# Fitting a nanobody to the helix and strand of ThiS

The surface this nanobody covers consists of a strand, an arginine-bearing helix and the loops beside them. It belongs to the target, thiamine biosynthesis protein ThiS from Thermodesulfobacteriota.

Target sequence: MVIVNFRLSEIGRVVISLNDPEKWETLVQRCAARSAIELGTILAVRRGRLLQGDDLVADGDEIEVFPALSGG

Starting nanobody: EVQLVESGGGTVQPGGSLRLSCEVSGTPFSNQHDGWDRQAPGKQRELVATIYSDGRIKYADSVKGRFAISRDKDKNTVYLEMNNLKPEDTAVYYCDVFAYDVQRGHWILSWGQGTQVTVSS

Computed backbone of the complex, before any changes:
Amino acid sequence: MVIVNFRLSEIGRVVISLNDPEKWETLVQRCAARSAIELGTILAVRRGRLLQGDDLVADGDEIEVFPALSGG
Amino acid sequence: EVQLVESGGGTVQPGGSLRLSCEVSGTPFSNQHDGWDRQAPGKQRELVATIYSDGRIKYADSVKGRFAISRDKDKNTVYLEMNNLKPEDTAVYYCDVFAYDVQRGHWILSWGQGTQVTVSS
């Protein structure tokens, strides 16, 4: 399973059951769509590195998500 | 633990109809949001429809007017009525739940194993 921690957000911690790797942009869109909470611009970090939208997320990943407050 | 069981898939001709069902069971949840997504071979998984805990509904533009999501709260079962089906609707359809697990103190996002829908021309 994948753990996503939405920092500074009402969502908080989400535990996700994945069978096959998925693109980060697809996964985060699902969380946002199903939660009915608009995330705005975000930054995602996995193991100390920025996670890009087309990076694959797989079982065992832990992702930290932050609001991106710079720029519009 | 949460379990989702999809049923109702199959093969139909263009213009046909199918009704998908998804029974959700497991630990007690609060603020349960349900939905359907789909994945065609070689394509990314696509959101199809959402029904929120408060009853609000959203559809993807590609299915609006043709598909209808509904929920029977007594049976904790979610339905997707699909009408005027087209070849591009061919995909594995997954029901999903986004809900707060009261016992564990976090949200969960989980899917069933999927049900195949094939629209052959």

Numbering is sequential along each chain, with no antibody scheme. Target residues are labelled as such, and all others are the binder's. At the start, CDR3 pairs its backbone with the target's strand, while residues from the framework, CDR2 and CDR3 gather around the target's helix at Arg30 and Arg34.

Every structure and outcome here is computed, with no assay behind it. Each step is compared with the parent sequence, the best design up to that point.

## Step 1: H33N

Benchmarked against the parent sequence, the H33N variant ranks higher for predicted binding. His33 in CDR1 only grazes target Arg34 and Ser35, whereas Asn33 hydrogen-bonds to the backbone of target Arg34. The small amide probably fits this spot better than the ring, outweighing some lost packing by Trp111. H33N joins the parent sequence.

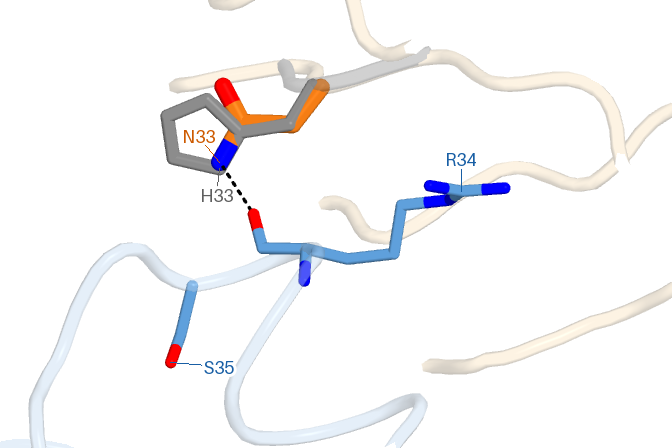
H33N beside target Arg34 and Ser35, with the old side chain in gray, the new one in orange and target residues in blue. These views use one predicted model apiece and draw its polar contacts as dashes; the text goes by what most predictions agree on, which may be fewer bonds.

## Step 2: T50M

Under T50M, predicted affinity moves downward. Thr50 in CDR2 hydrogen-bonds to target Arg34, but methionine has no hydroxyl and merely packs against it. Framework Trp36 also loses its backbone hydrogen bond to that arginine. Packing seems a poor exchange for these polar contacts, and Thr50 stays.

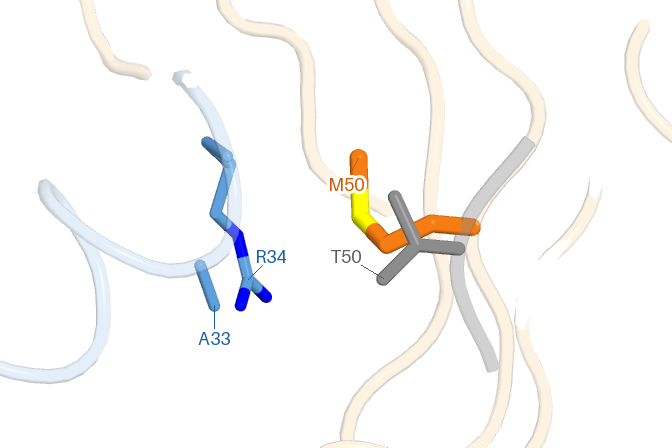
T50M with target Ala33 and Arg34.

## Step 3: L109F

When L109F is introduced, modelled binding improves. Leu109 in CDR3 makes backbone hydrogen bonds with target Val15 and Ser17 and packs on target Ile16. Phenylalanine keeps these and also reaches target Arg30, Cys31 and Arg34, so the larger ring appears to fill the space between strand and helix. Nearby, Phe98 picks up target Cys31, and Ser110 hydrogen-bonds to target Ser17. L109F is carried forward.

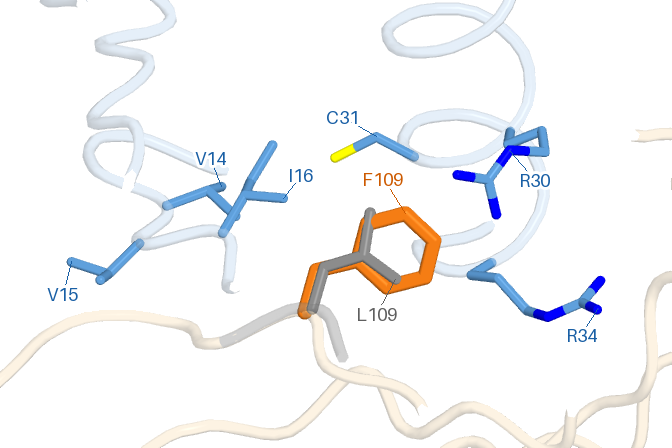
L109F among target Val14, Val15, Ile16, Arg30, Cys31 and Arg34.

## Step 4: D34Q

D34Q is predicted to be neutral for binding. Both aspartate and glutamine at this CDR1 position hardly reach target Arg34, so removing the charge breaks no salt bridge. The parent sequence is unchanged.

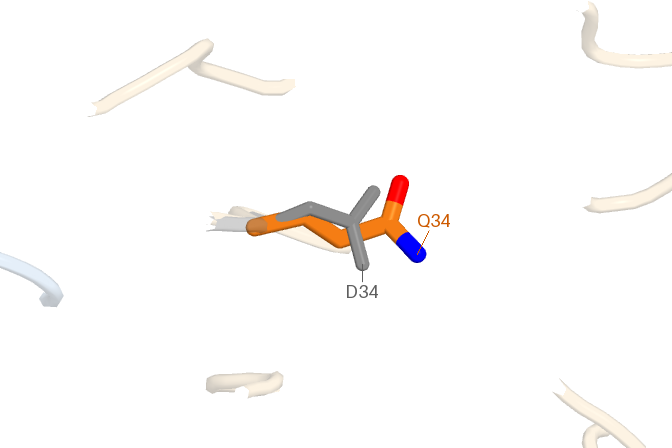
D34Q, with no target residue near enough to be drawn.

## Step 5: G35T, R56H and H106Y

All told, the variant with G35T, R56H and H106Y is expected to bind about as well as the parent sequence. Thr35 in CDR1 packs on target Arg34, which glycine only brushed. His56 in CDR2 gives up the arginine's faint contact with target Ala36, and Tyr106 in CDR3 lies against target Arg13 and Val15 as histidine did.

In the framework, Asp37 gains a salt bridge to target Arg34, while Trp36 loses its hydrogen bond and Leu47 its packing on the helix. Gains and losses may cancel, and none of these substitutions is kept.

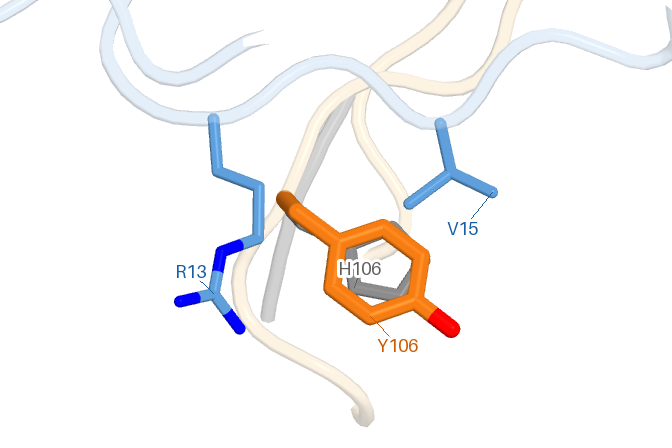
H106Y with target Arg13 and Val15.

## Step 6: G35L

G35L is predicted to weaken binding greatly. Unlike glycine, leucine packs on target Arg34, and Asp37 gains a salt bridge, but the Trp36 hydrogen bond and Leu47 packing disappear. The same shifts accompanied threonine in step 5, so contacts alone do not explain the drop. Leucine may simply be too bulky here. Gly35 remains.

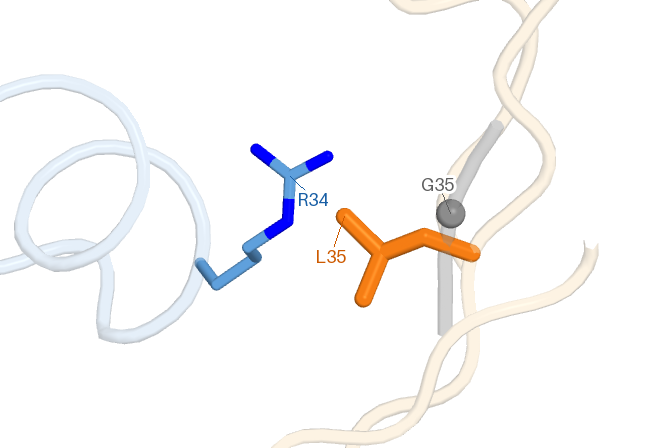
G35L next to target Arg34.

## Step 7: F109M

Set against the parent sequence, the F109M variant ranks lower for predicted binding. Methionine keeps the backbone pairing and much of the packing, but misses target Arg34. The Phe98 contact with target Cys31 and the Ser110 hydrogen bond also go. A flexible chain seems to support its neighbors less well than the ring, and Phe109 stays.

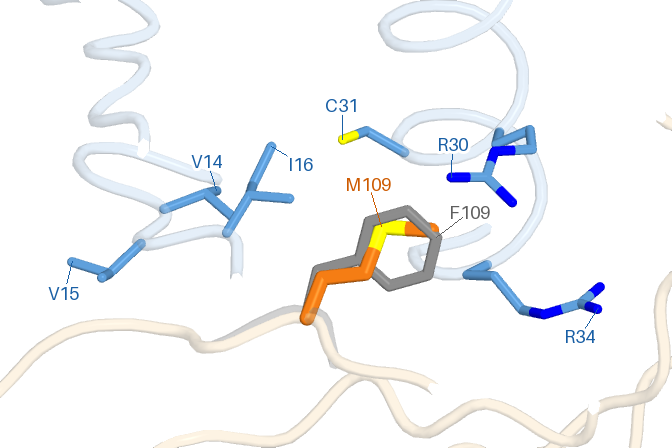
F109M among target Val14, Val15, Ile16, Arg30, Cys31 and Arg34.

## Step 8: R56Y, F98M and F109E

Under R56Y, F98M and F109E together, predicted affinity falls sharply. Tyr56 has no lasting target contact, and Met98 in CDR3 loses the phenylalanine's contact with target Cys31. Glu109 forms a salt bridge with target Arg30 but gives up packing on target Ile16, Cys31 and Arg34, while Asp37 switches from target Arg30 to Arg34.

Placing a charge in a largely nonpolar gap is plausibly costly, though the substitutions cannot be judged separately. All are discarded.

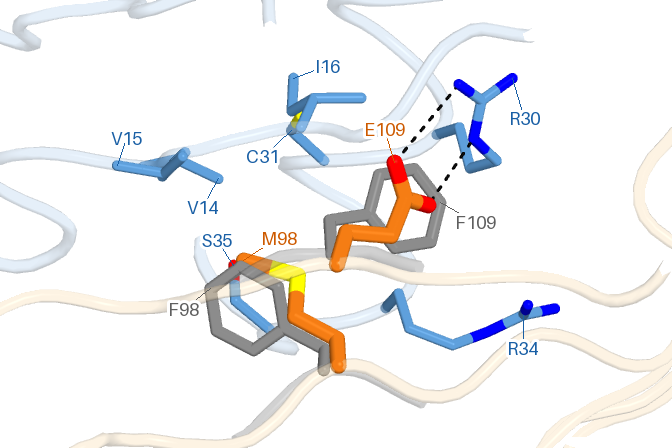
F109E and F98M with target Val14, Ile16, Arg30, Cys31, Arg34 and Ser35.

## Step 9: T50E, Y52S and S110Y

When T50E, Y52S and S110Y are introduced, modelled binding is much weaker. Glu50 replaces the threonine's hydrogen bond with a salt bridge to target Arg34. In CDR2, Tyr52 had bonded to the backbone of target Ala33 and packed on target Ala36, and the short serine does neither. Tyr110 in CDR3 trades its hydrogen bond to target Ser17 for packing on target Met1 and Ser17.

Asn33 loses its hydrogen bond too. The combined loss of polar contacts may explain the result, and the parent sequence stands.

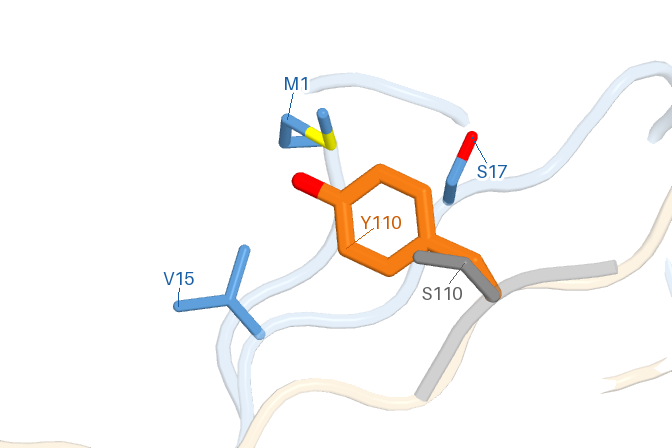
S110Y with target Met1, Val15 and Ser17.

## Step 10: N33H, Y52K and I108L

The combination of N33H, Y52K and I108L is likely detrimental to predicted binding. His33 undoes step 1, giving up the hydrogen bond to target Arg34. Lys52 still packs on target Ala36 but lacks the tyrosine's bond to target Ala33. Leu108 in CDR3 packs on target Val15, which isoleucine only skimmed, but this apparently cannot offset the losses. Nothing is carried forward.

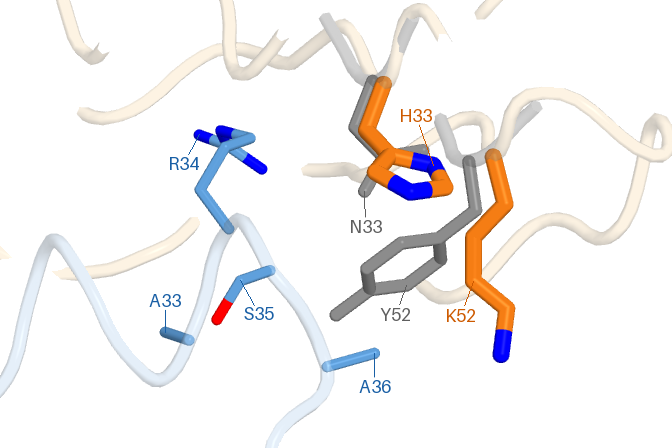
Y52K and N33H with target Ala33, Arg34, Ser35 and Ala36.

## Step 11: P28I, D34Q and W107H

Overall, the variant with P28I, D34Q and W107H is predicted to bind more strongly. Position 28 in CDR1 has no stable target contact before or after, and position 34 stays peripheral. In CDR3, His107 does what tryptophan did: it hydrogen-bonds to the backbone of target Ile11, packs on target Ile11 and Val14, and pairs with the backbone of target Arg13 and Val15.

These contacts do not explain the gain. D34Q alone was neutral in step 4, but neither of the others is isolated. All three enter the parent sequence.

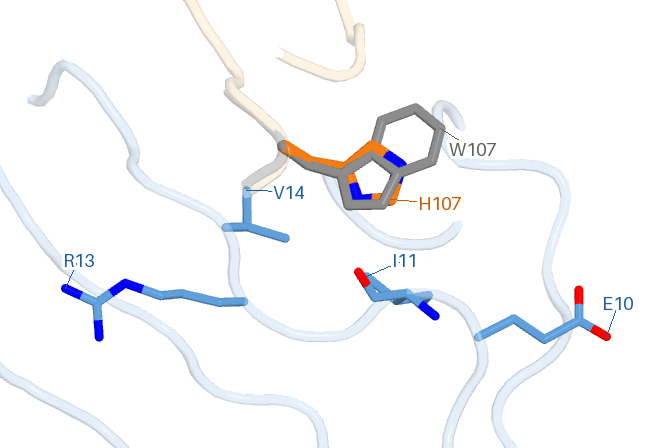
W107H with target Glu10, Ile11, Arg13 and Val14.

## Step 12: F98N

F98N is predicted to weaken binding severely. Phe98 spans strand and helix, touching target Val14, Cys31, Arg34 and Ser35. Asparagine adds a hydrogen bond to target Ser35 but no longer reaches target Val14 or Cys31. The polar gain probably cannot repay the lost nonpolar packing, and Phe98 is retained.

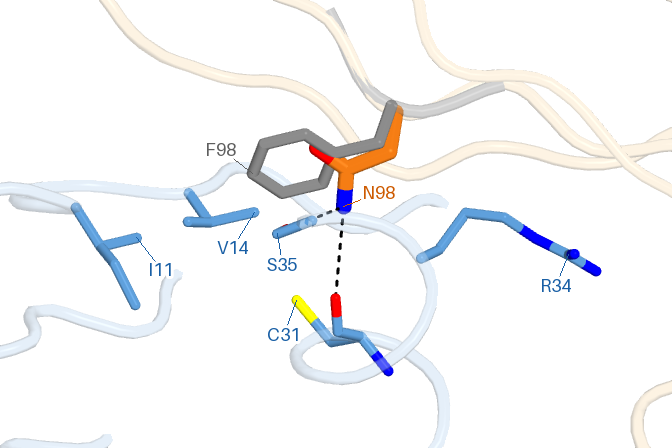
F98N with target Ile11, Val14, Cys31, Arg34 and Ser35.

## Step 13: F109M

Benchmarked against the current parent sequence, the F109M variant ranks lower for predicted binding. This time methionine touches target Cys31 and Arg34 but loses target Ile16 and Arg30. As in step 7, it covers only part of the ring's footprint, and Phe98 loses target Cys31. Phe109 stays.

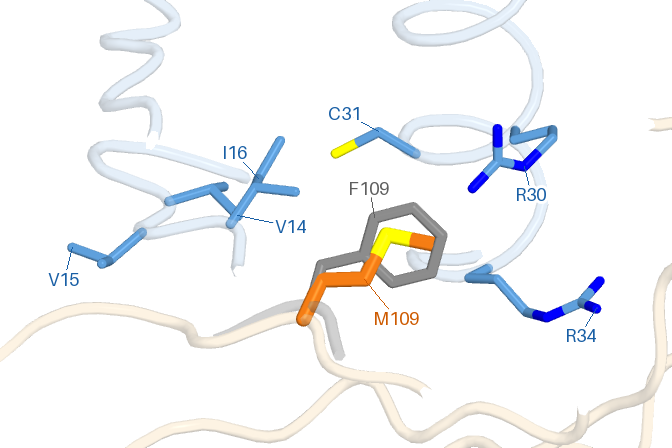
F109M with target Val14, Val15, Ile16, Arg30, Cys31 and Arg34.

## Step 14: Q34N

Under Q34N, predicted affinity hardly moves. The shorter amide, like the longer, only grazes target Arg34, which fits a position at the rim of the interface. Gln34 remains.

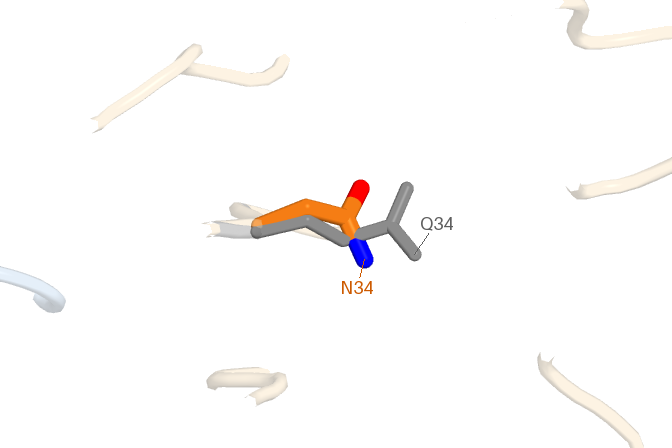
Q34N, with no target residue close enough to appear.

## Step 15: T50D, D96L and I108V

When T50D, D96L and I108V are introduced, modelled binding is weakened. Asp50 swaps the threonine's hydrogen bond for a salt bridge to target Arg34, while Leu96 in CDR3 loses the aspartate's salt bridge and only packs there. Val108 remains marginal.

Asp37 and Arg45 gain salt bridges to target Arg34 and Glu22 respectively, but Asn33 and Trp36 lose their hydrogen bonds. The original arrangement around target Arg34 seems preferable, and the set is dropped.

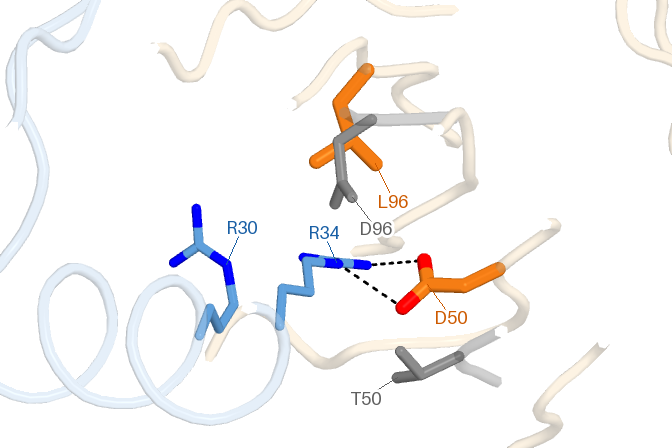
D96L and T50D with target Arg30 and Arg34.

## Step 16: H106Y

H106Y is expected to be neutral for binding. Either ring packs on target Arg13 and Val15, and the tyrosine hydroxyl finds no partner on the target. His106 is kept.

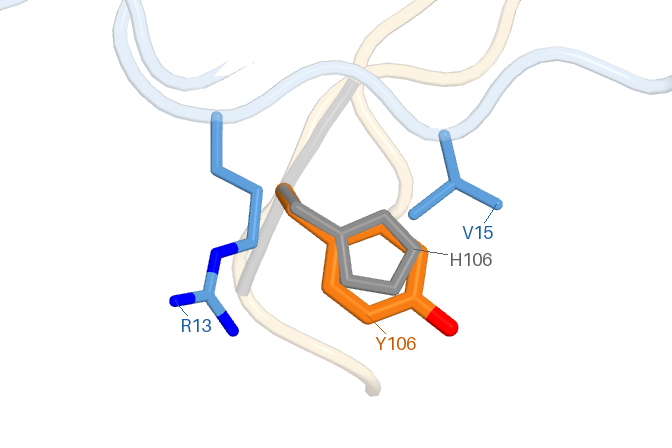
H106Y beside target Arg13 and Val15.

## The resulting design

The best design carries P28I, H33N, D34Q, W107H and L109F. Its predicted binding is far better than that of the starting nanobody, and its interface is modelled with confidence.

Final sequence: EVQLVESGGGTVQPGGSLRLSCEVSGTIFSNQNQGWDRQAPGKQRELVATIYSDGRIKYADSVKGRFAISRDKDKNTVYLEMNNLKPEDTAVYYCDVFAYDVQRGHHIFSWGQGTQVTVSS

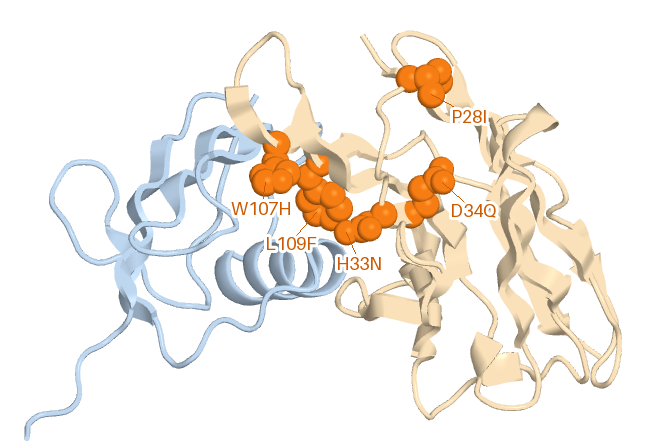
The whole final complex, with the target in pale blue, the binder in pale orange and the side chains that differ from the start as orange spheres.

## What this target wants

The predictions favor a CDR3 that pairs with the target's strand through positions 107 and 109 and sets aromatic rings between strand and helix. Phenylalanine outperforms leucine and methionine at 109, and asparagine at 98.

Around the target's helix, they favor well-placed polar groups. Asn33, Thr50, Asp96 and the Trp36 backbone engage target Arg34, Tyr52 bonds to target Ala33, and Asp37 pairs with target Arg30. Of these, only positions 33 and 50 were varied alone.

The predictions argue against leucine at 35, methionine at 50 and polar replacements for the phenylalanines. Acids added at 50 or 109 form salt bridges, but appear only in combinations with weaker predicted binding. Positions 34 and 106 tolerate the substitutions tried.